Biochemist: The target is a dinitrogenase iron-molybdenum cofactor biosynthesis domain-containing protein from Sulfurospirillum: MIAVPVKTEKGDVIAPLFGKANYFSLIDAQGHIATRECSVQGGMNVVPWLQNLGVKTVLLNHVGEKPFHALLGAGIDIYYVGKERIMLKEALDQLHKGTLEKVTVMNYMKLLGDDGDHHDSGGCGCGH

The starting design is a 63-residue minibinder: QPLRLTPEERAELYQFLKTIRIWELARRDGEIDDDTYREQIARLYRRRREVVREIREAQEAAQ

The two are predicted to dock like this:
Amino acid sequence: MIAVPVKTEKGDVIAPLFGKANYFSLIDAQGHIATRECSVQGGMNVVPWLQNLGVKTVLLNHVGEKPFHALLGAGIDIYYVGKERIMLKEALDQLHKGTLEKVTVMNYMKLLGDDGDHHDSGGCGCGH
Amino acid sequence: QPLRLTPEERAELYQFLKTIRIWELARRDGEIDDDTYREQIARLYRRRREVVREIREAQEAAQ
């Protein structure tokens, strides 16, 4: 099962922040898509929530360092969809064509490093 | 019997330790509750044992 954070219940535009997304689109092996409201808050709670749904793959724009490691530790593959706003259907097409970059410990900082605001408002140990 | 680890296998097993520490910090900092913490730690130790077993079986099969 593939999970993708999306901005609305329509499941059309990918949400930019994994840990703050209100909705996830779930794609089964037959390509059926169902969008669900995320019932937990915080990236560290999102990972167990996805595990309980049987998720093995996530497509995302950004993820914090702690949830990134939690996803890897759960055996969930992570694919980077780029910096620009992208539609869910386009991201799925790129995944099937093999044009998305898989996120690993080797490329995490290059792909998901400091592009944003430096405001560390507490809580997170990663500084981003 | 001691295991001989490739660099890739050593890095994989190290990632379990790093991830366990991340869950410990998240619990300490109040980001997750006790039930979530215990479940995640149990999953990580179980997965690590599976990986170690797979490495040992592969080495034994290569004899």
């Amino acid at each position: 099962m593939i999970a993708v954070p999306v901005k609305t219940e329509k499941g059309d535009v990918i949400a930019p922040l994994f840990g703050k997304a209100n909705y996830f689109s779930l794609i089964d092996a037959q390509g059926h898509i169902a969008t669900r409201e995320c019932s937990v808050q915080g990236g560290m709670n999102v990972v167990p929530w996805l595990q309980n749904l049987g998720v093995k793959t996530v497509l995302l724009n950004h993820v914090g360092e702690k949830p990134f490691h939690a996803l890897l530790g759960a055996g969930i593959d992570i694919y980077y969809v780029g910096k620009e706003r992208i539609m869910l259907k386009e991201a799925l097409d790129q995944l099937h064509k093999g044009t998305l970059e898989k996120v690993t410990v080797m490329n995490y900082m290059k792909l998901l490093g400091d592009d944003g605001d430096h405001h560390d408002s507490g809580g997170c140990g990663c500084g981003h | 019997q001691p295991l001989r680890l490739t660099p890739e296998e050593r890095a994989e097993l190290y990632q379990f330790l790093k991830t366990i520490r991340i869950w410990e910090l998240a619990r300490r900092d109040g980001e997750i509750d006790d039930d979530t913490y215990r479940e995640q730690i149990a999953r990580l130790y179980r997965r690590r044992r599976e990986v170690v077993r797979e490495i040992r079986e592969a080495q034994e099969a290569a004899q």

Where do they meet?

Structural biologist: Mainly on two helical stretches of the target, M44 to N52 and E65 to A74, with loop residues G75, V105 and M106 nearby. The binder presents two helices and their connecting loop. Every structure and outcome we discuss is computed, and none rests on a binding measurement.

Biochemist: Each variant is compared with the best design so far, the incumbent. What does I32Y do in the binder's loop?

Structural biologist: It is strongly disfavored by the calculation. I32 rests against target M44, and with tyrosine there the binder cannot be placed reliably. An aliphatic side chain suits methionine, and the larger aromatic ring may simply not fit.

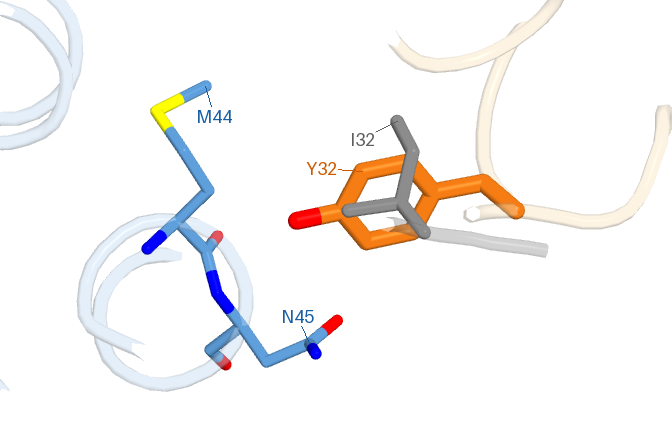
I32Y beside target M44 and N45, with the old side chain gray, the new one orange and target residues blue. In every panel, a dashed line is a polar contact in that particular model; some don't hold up in repeat predictions, and the text doesn't count them.

Biochemist: What about I22Q, in the first helix?

Structural biologist: The calculation is indifferent, so the incumbent stays. Isoleucine touches target M44, K66 and H69; glutamine keeps K66 and H69. That suggests the M44 contact is dispensable from this position.

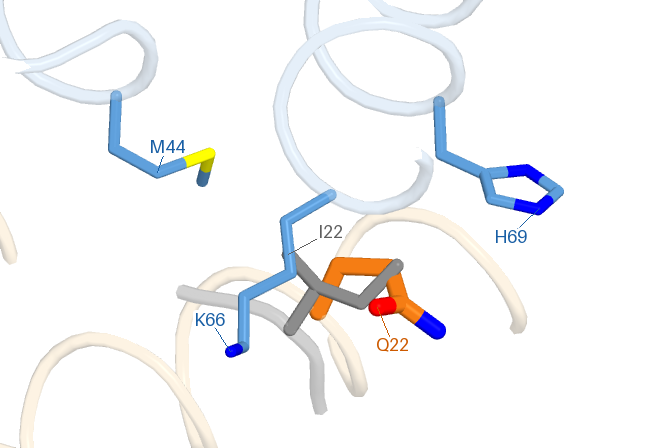
I22Q with target M44, K66 and H69.

Biochemist: And its neighbor, with W23Y?

Structural biologist: Neither favored nor disfavored, and it is not adopted. Tyrosine keeps tryptophan's contacts with target M44 and A70 but loses P48. Elsewhere, binder Q15 and T19 reach target L72 and G73, and binder R43 hydrogen-bonds to target N52. The gains may offset the loss.

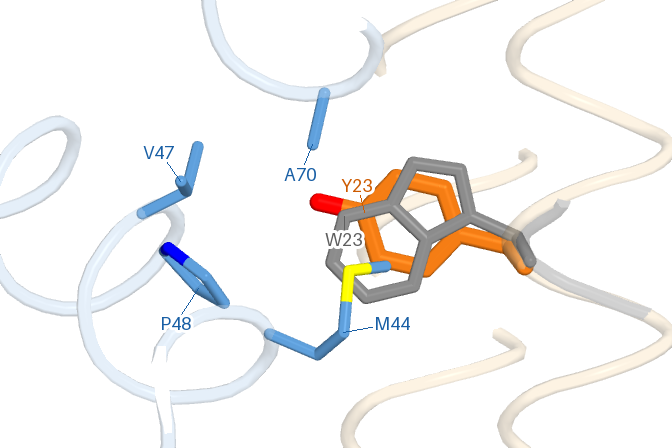
W23Y among target M44, V47, P48 and A70.

Biochemist: How does F16N/W23M/D29W/E31Y fare?

Structural biologist: The calculation disfavors it heavily, and no dependable complex emerges. In the incumbent, binder F16 and D29 only graze the target, but W23 covers a hydrophobic patch and E31 forms a salt bridge with target K66. Losing that ring and charge could matter, though no single substitution can be blamed.

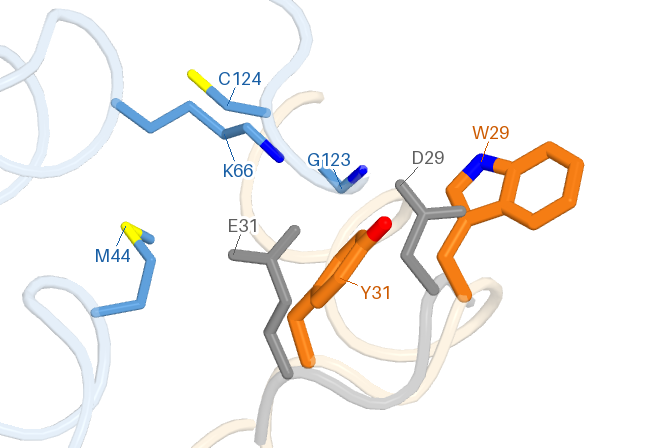
E31Y and D29W, laid onto the earlier design's pose, near target M44, K66, G123 and C124.

Biochemist: What happens with A26I?

Structural biologist: It is sharply disfavored. This first-helix alanine lies against target M44, and isoleucine leaves the binder's placement uncertain. I infer that there is too little room for a branched side chain.

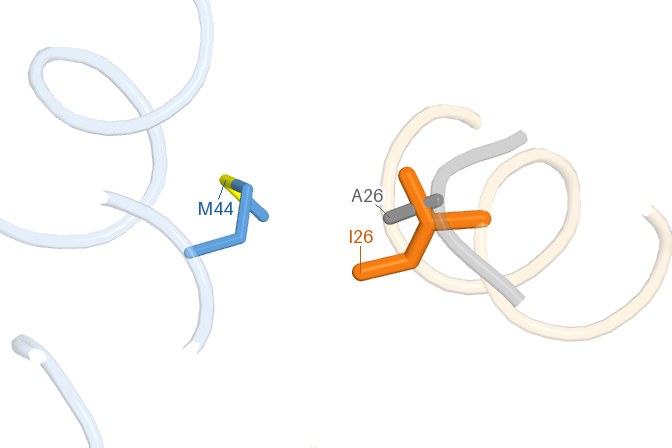
A26I next to target M44.

Biochemist: And D29N, near the end of that helix?

Structural biologist: It comes out about level and is not kept. Aspartate and asparagine both just brush target K66, so the negative charge seems to contribute little.

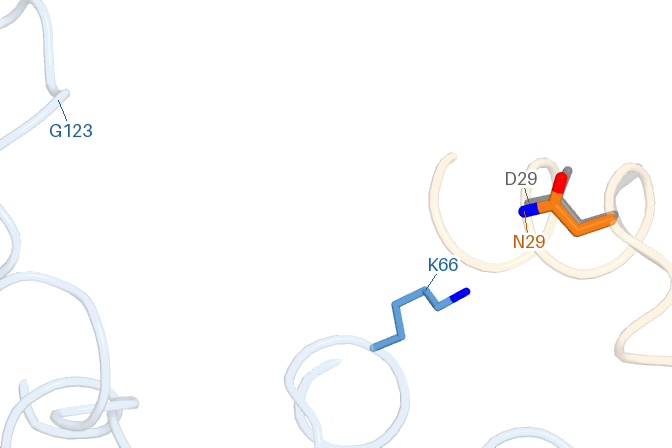
D29N with target K66 and G123.

Biochemist: What comes of F16L/E31A/T36V/L44N?

Structural biologist: This variant is disfavored by the calculation. Binder A31 keeps the backbone hydrogen bond to target N45 but cannot form the K66 salt bridge. L16 makes no lasting contact, and in the binder's second helix V36 and N44 only skim target P48 and G73, where their predecessors sit snugly. Binder Q40 also leaves P48, although T19 gains G73. The cost may be spread over several loosened contacts.

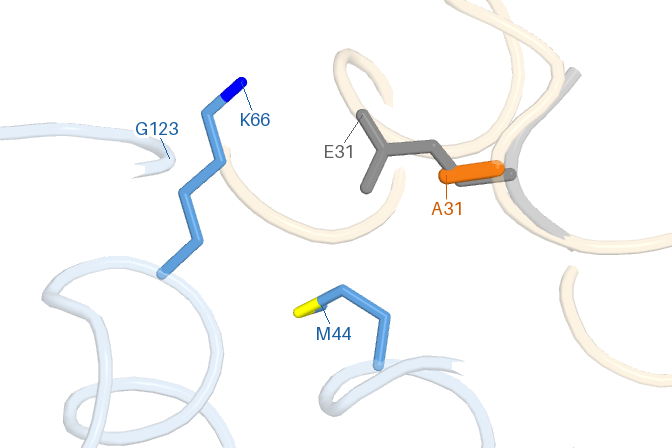
E31A near target M44, K66 and G123.

Biochemist: What does Q15N do in the first helix?

Structural biologist: The calculation favors it, and it becomes the incumbent. Glutamine hydrogen-bonds to target H69. Asparagine, one methylene shorter, does so too, while also bonding to the H69 backbone and touching target V105. Binder F16 and R47 now settle against target G73 and G75. The shorter amide plausibly lets the surfaces sit closer.

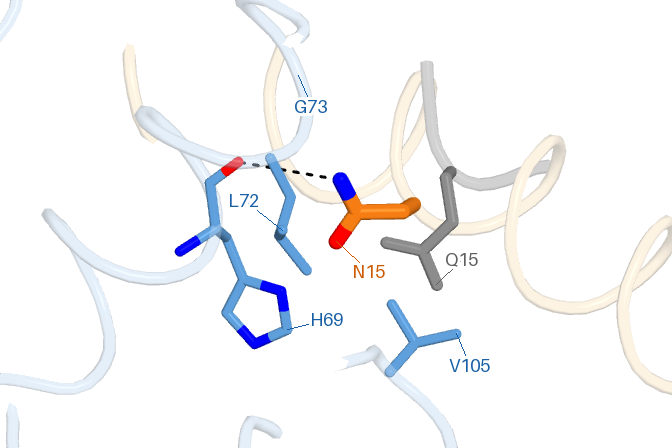
Q15N with target H69, L72, G73 and V105.

Biochemist: With N15 carried forward, how about E8N/E12P/W23Q/L44F?

Structural biologist: Strongly disfavored, with no trustworthy binding arrangement. Binder E8 and E12 are marginal at the interface, whereas W23 covers target M44, P48 and A70, and binder L44 meets target G73. Proline may disrupt the first helix, and glutamine gives up aromatic surface, but the effects cannot be separated.

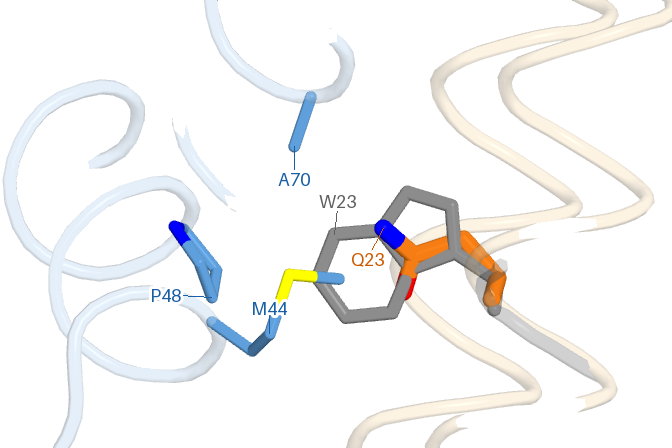
W23Q beside target M44, P48 and A70.

Biochemist: And L44Q alone?

Structural biologist: It is disfavored by the calculation. Glutamine still lies against target G73 and even adds a hydrogen bond to its backbone, so the contacts do not explain the result. Perhaps that bond fails to repay the cost of stripping water from an amide.

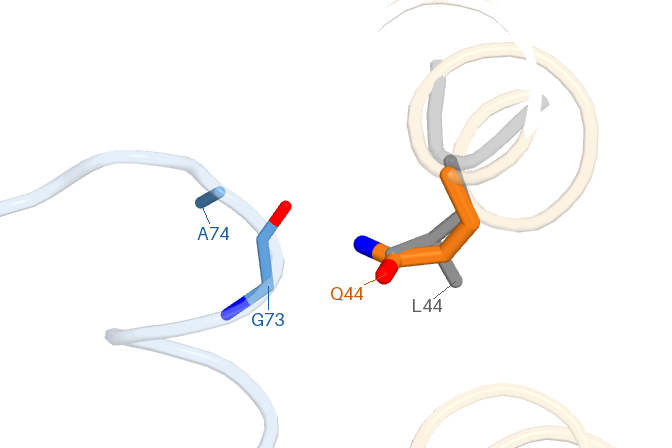
L44Q with target G73 and A74.

Biochemist: What does W23Y do on this incumbent?

Structural biologist: Here it is favored, and Y23 joins N15 in the incumbent. Tyrosine again keeps target M44 and A70 and gives up P48, while binder R43 gains contact with target Q51 and a hydrogen bond to N52. The same substitution is neutral alongside Q15, so its value appears to depend on how position 15 seats the binder.

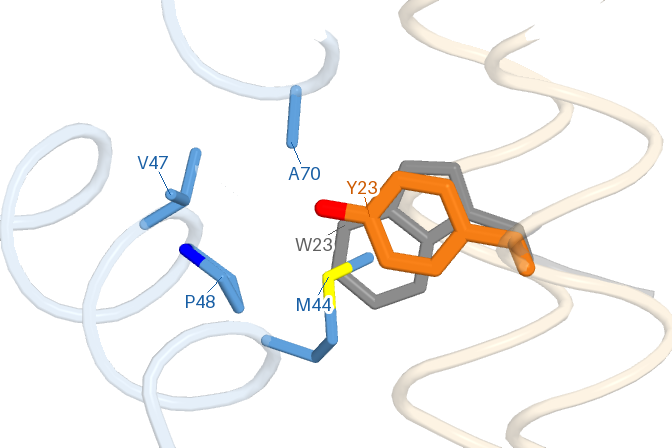
W23Y with target M44, V47, P48 and A70.

Biochemist: How does K18L compare?

Structural biologist: It makes no appreciable difference, and lysine stays. Leucine retains the first helix's contact with target H69 but loses the salt bridge to target E65. That charge pair may be worth little, as is common where water competes.

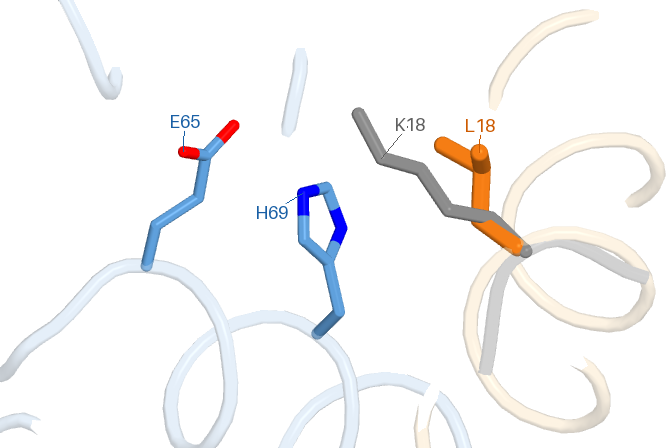
K18L beside target E65 and H69.

Biochemist: What about T36S in the second helix?

Structural biologist: The calculation disfavors it by a wide margin. Threonine leans on target P48, whereas serine has no persistent target contact. The missing methyl group probably supplies packing against the proline ring, though the penalty is large for so small a visible change.

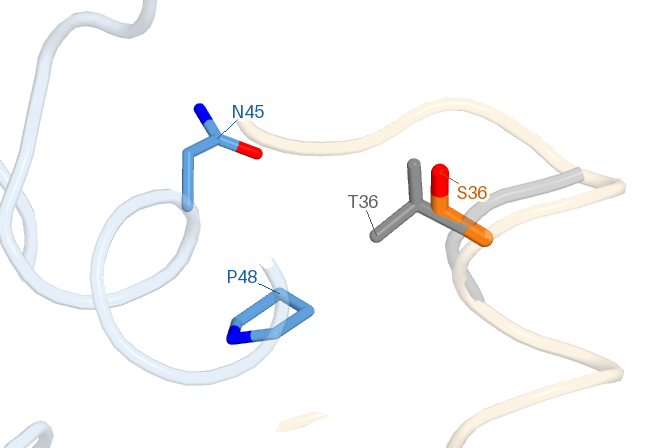
T36S near target N45 and P48.

Biochemist: And N15L?

Structural biologist: That is heavily disfavored. Leucine touches target V105, but its side chain cannot make asparagine's hydrogen bonds to target H69. Binder T19 also loses target A70, while A26 gains target M44. Since leucine and asparagine have similar reach, the polar amide looks like the essential feature.

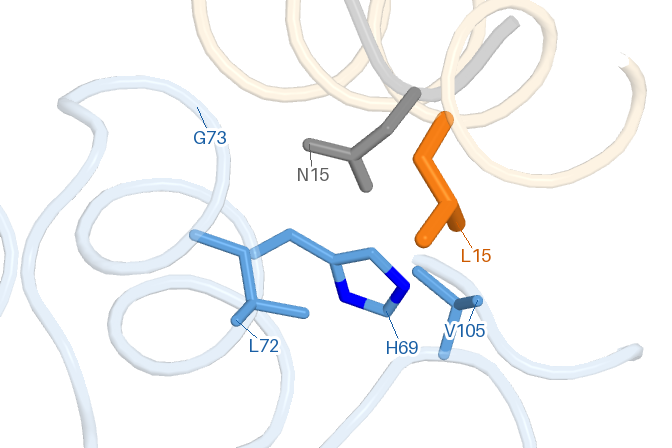
N15L among target H69, L72, G73 and V105.

Biochemist: What is the result for E31I/Q40M/L44N/R47Y?

Structural biologist: It is strongly disfavored, and the binder shifts on the target. I31 trades a backbone hydrogen bond for packing against target V40, N45, P48 and W49. Binder M40 touches target Q51 without glutamine's hydrogen bond or P48 contact, N44 bonds backbone to backbone with target G73, and Y47 meets target L72 instead of G75. Binder E12 and F16 now engage target H69, while N15 loses its bonds there and K18 loses its salt bridge. The new contacts apparently cannot replace the old arrangement.

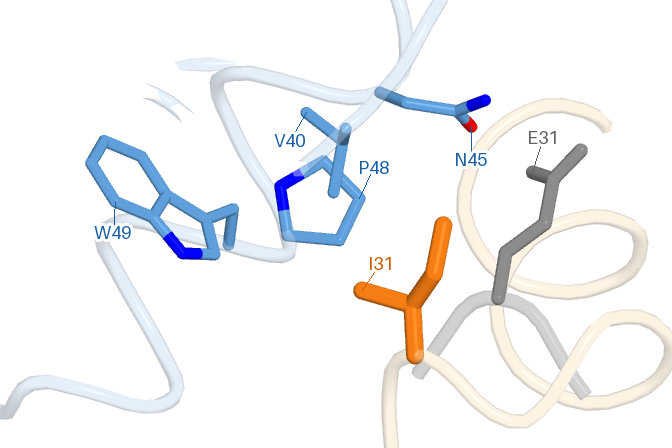
E31I with target V40, N45, P48 and W49, the old binder laid onto the new pose.

Biochemist: How about E12V/T19A/I22L/I32V?

Structural biologist: This set is favored by the calculation, and all four substitutions enter the incumbent. V12 grazes target V105. A19 gives up threonine's hydrogen bond to the target H69 backbone and only brushes A70. L22 keeps target K66 and H69 but leaves M44, which V32 still touches. Meanwhile binder E8 reaches target M106, and Y23 hydrogen-bonds to the target M44 backbone. Smaller side chains may let the binder settle, but no individual substitution can take the credit.

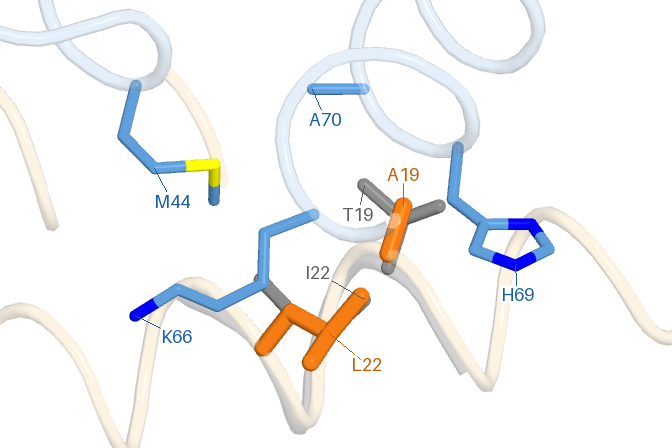
I22L and T19A with target M44, K66, H69 and A70.

Biochemist: And L22A/E31P/R43Q/L44E?

Structural biologist: The calculation strongly disfavors it and finds no convincing placement. The substitutions shrink the side chain lying on target K66 and H69, remove the charge paired with K66, alter the partner of target Q51 and N52, and put an acid beside target G73. Any of these could contribute.

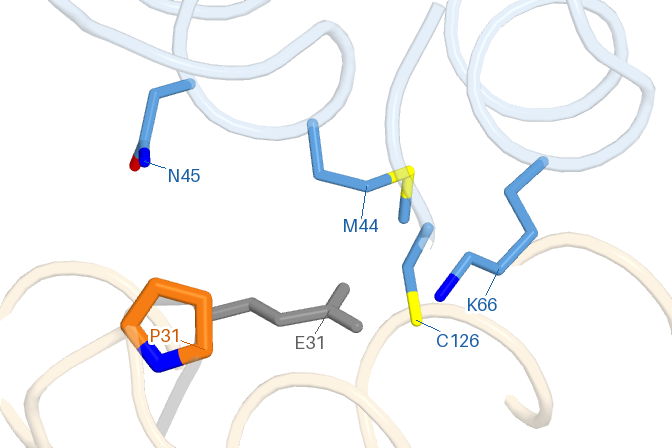
E31P, laid onto the earlier design's pose, near target M44, N45, K66 and C126.

Biochemist: Which design is best overall?

Structural biologist: The one carrying E12V/Q15N/T19A/I22L/W23Y/I32V: QPLRLTPEERAVLYNFLKAIRLYELARRDGEVDDDTYREQIARLYRRRREVVREIREAQEAAQ

It is strongly favored over the starting design, and its interface is predicted with confidence.

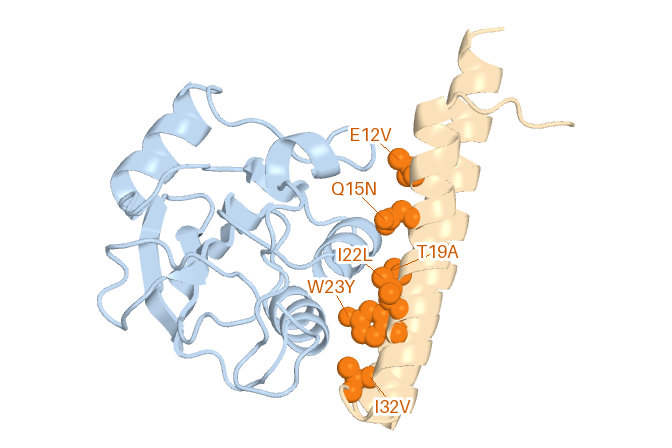
The final complex, with the target pale blue, the binder pale orange and side chains that differ from the start as orange spheres.

Biochemist: What does this target want from a binder?

Structural biologist: On the binder's first helix, the predictions favor a short amide at 15, bonding to target H69 and its backbone. With that in place, they prefer tyrosine at 23, against target M44 and A70. Binder positions 18 and 22 also touch H69 but are more tolerant.

Around target M44, they favor compact side chains: alanine at binder position 26, and valine or isoleucine at 32. Glutamate at 31 can pair with target K66, although its contribution is never isolated. On the second helix, they prefer threonine to serine at 36, near target P48, and leucine to glutamine at 44, against target G73. Binder Q40 and R43 supply polar partners for target Q51 and N52.

For predicted binding, avoid extra bulk at binder positions 26 and 32, a nonpolar residue at 15, and the loss of nonpolar surface at 36 or 44.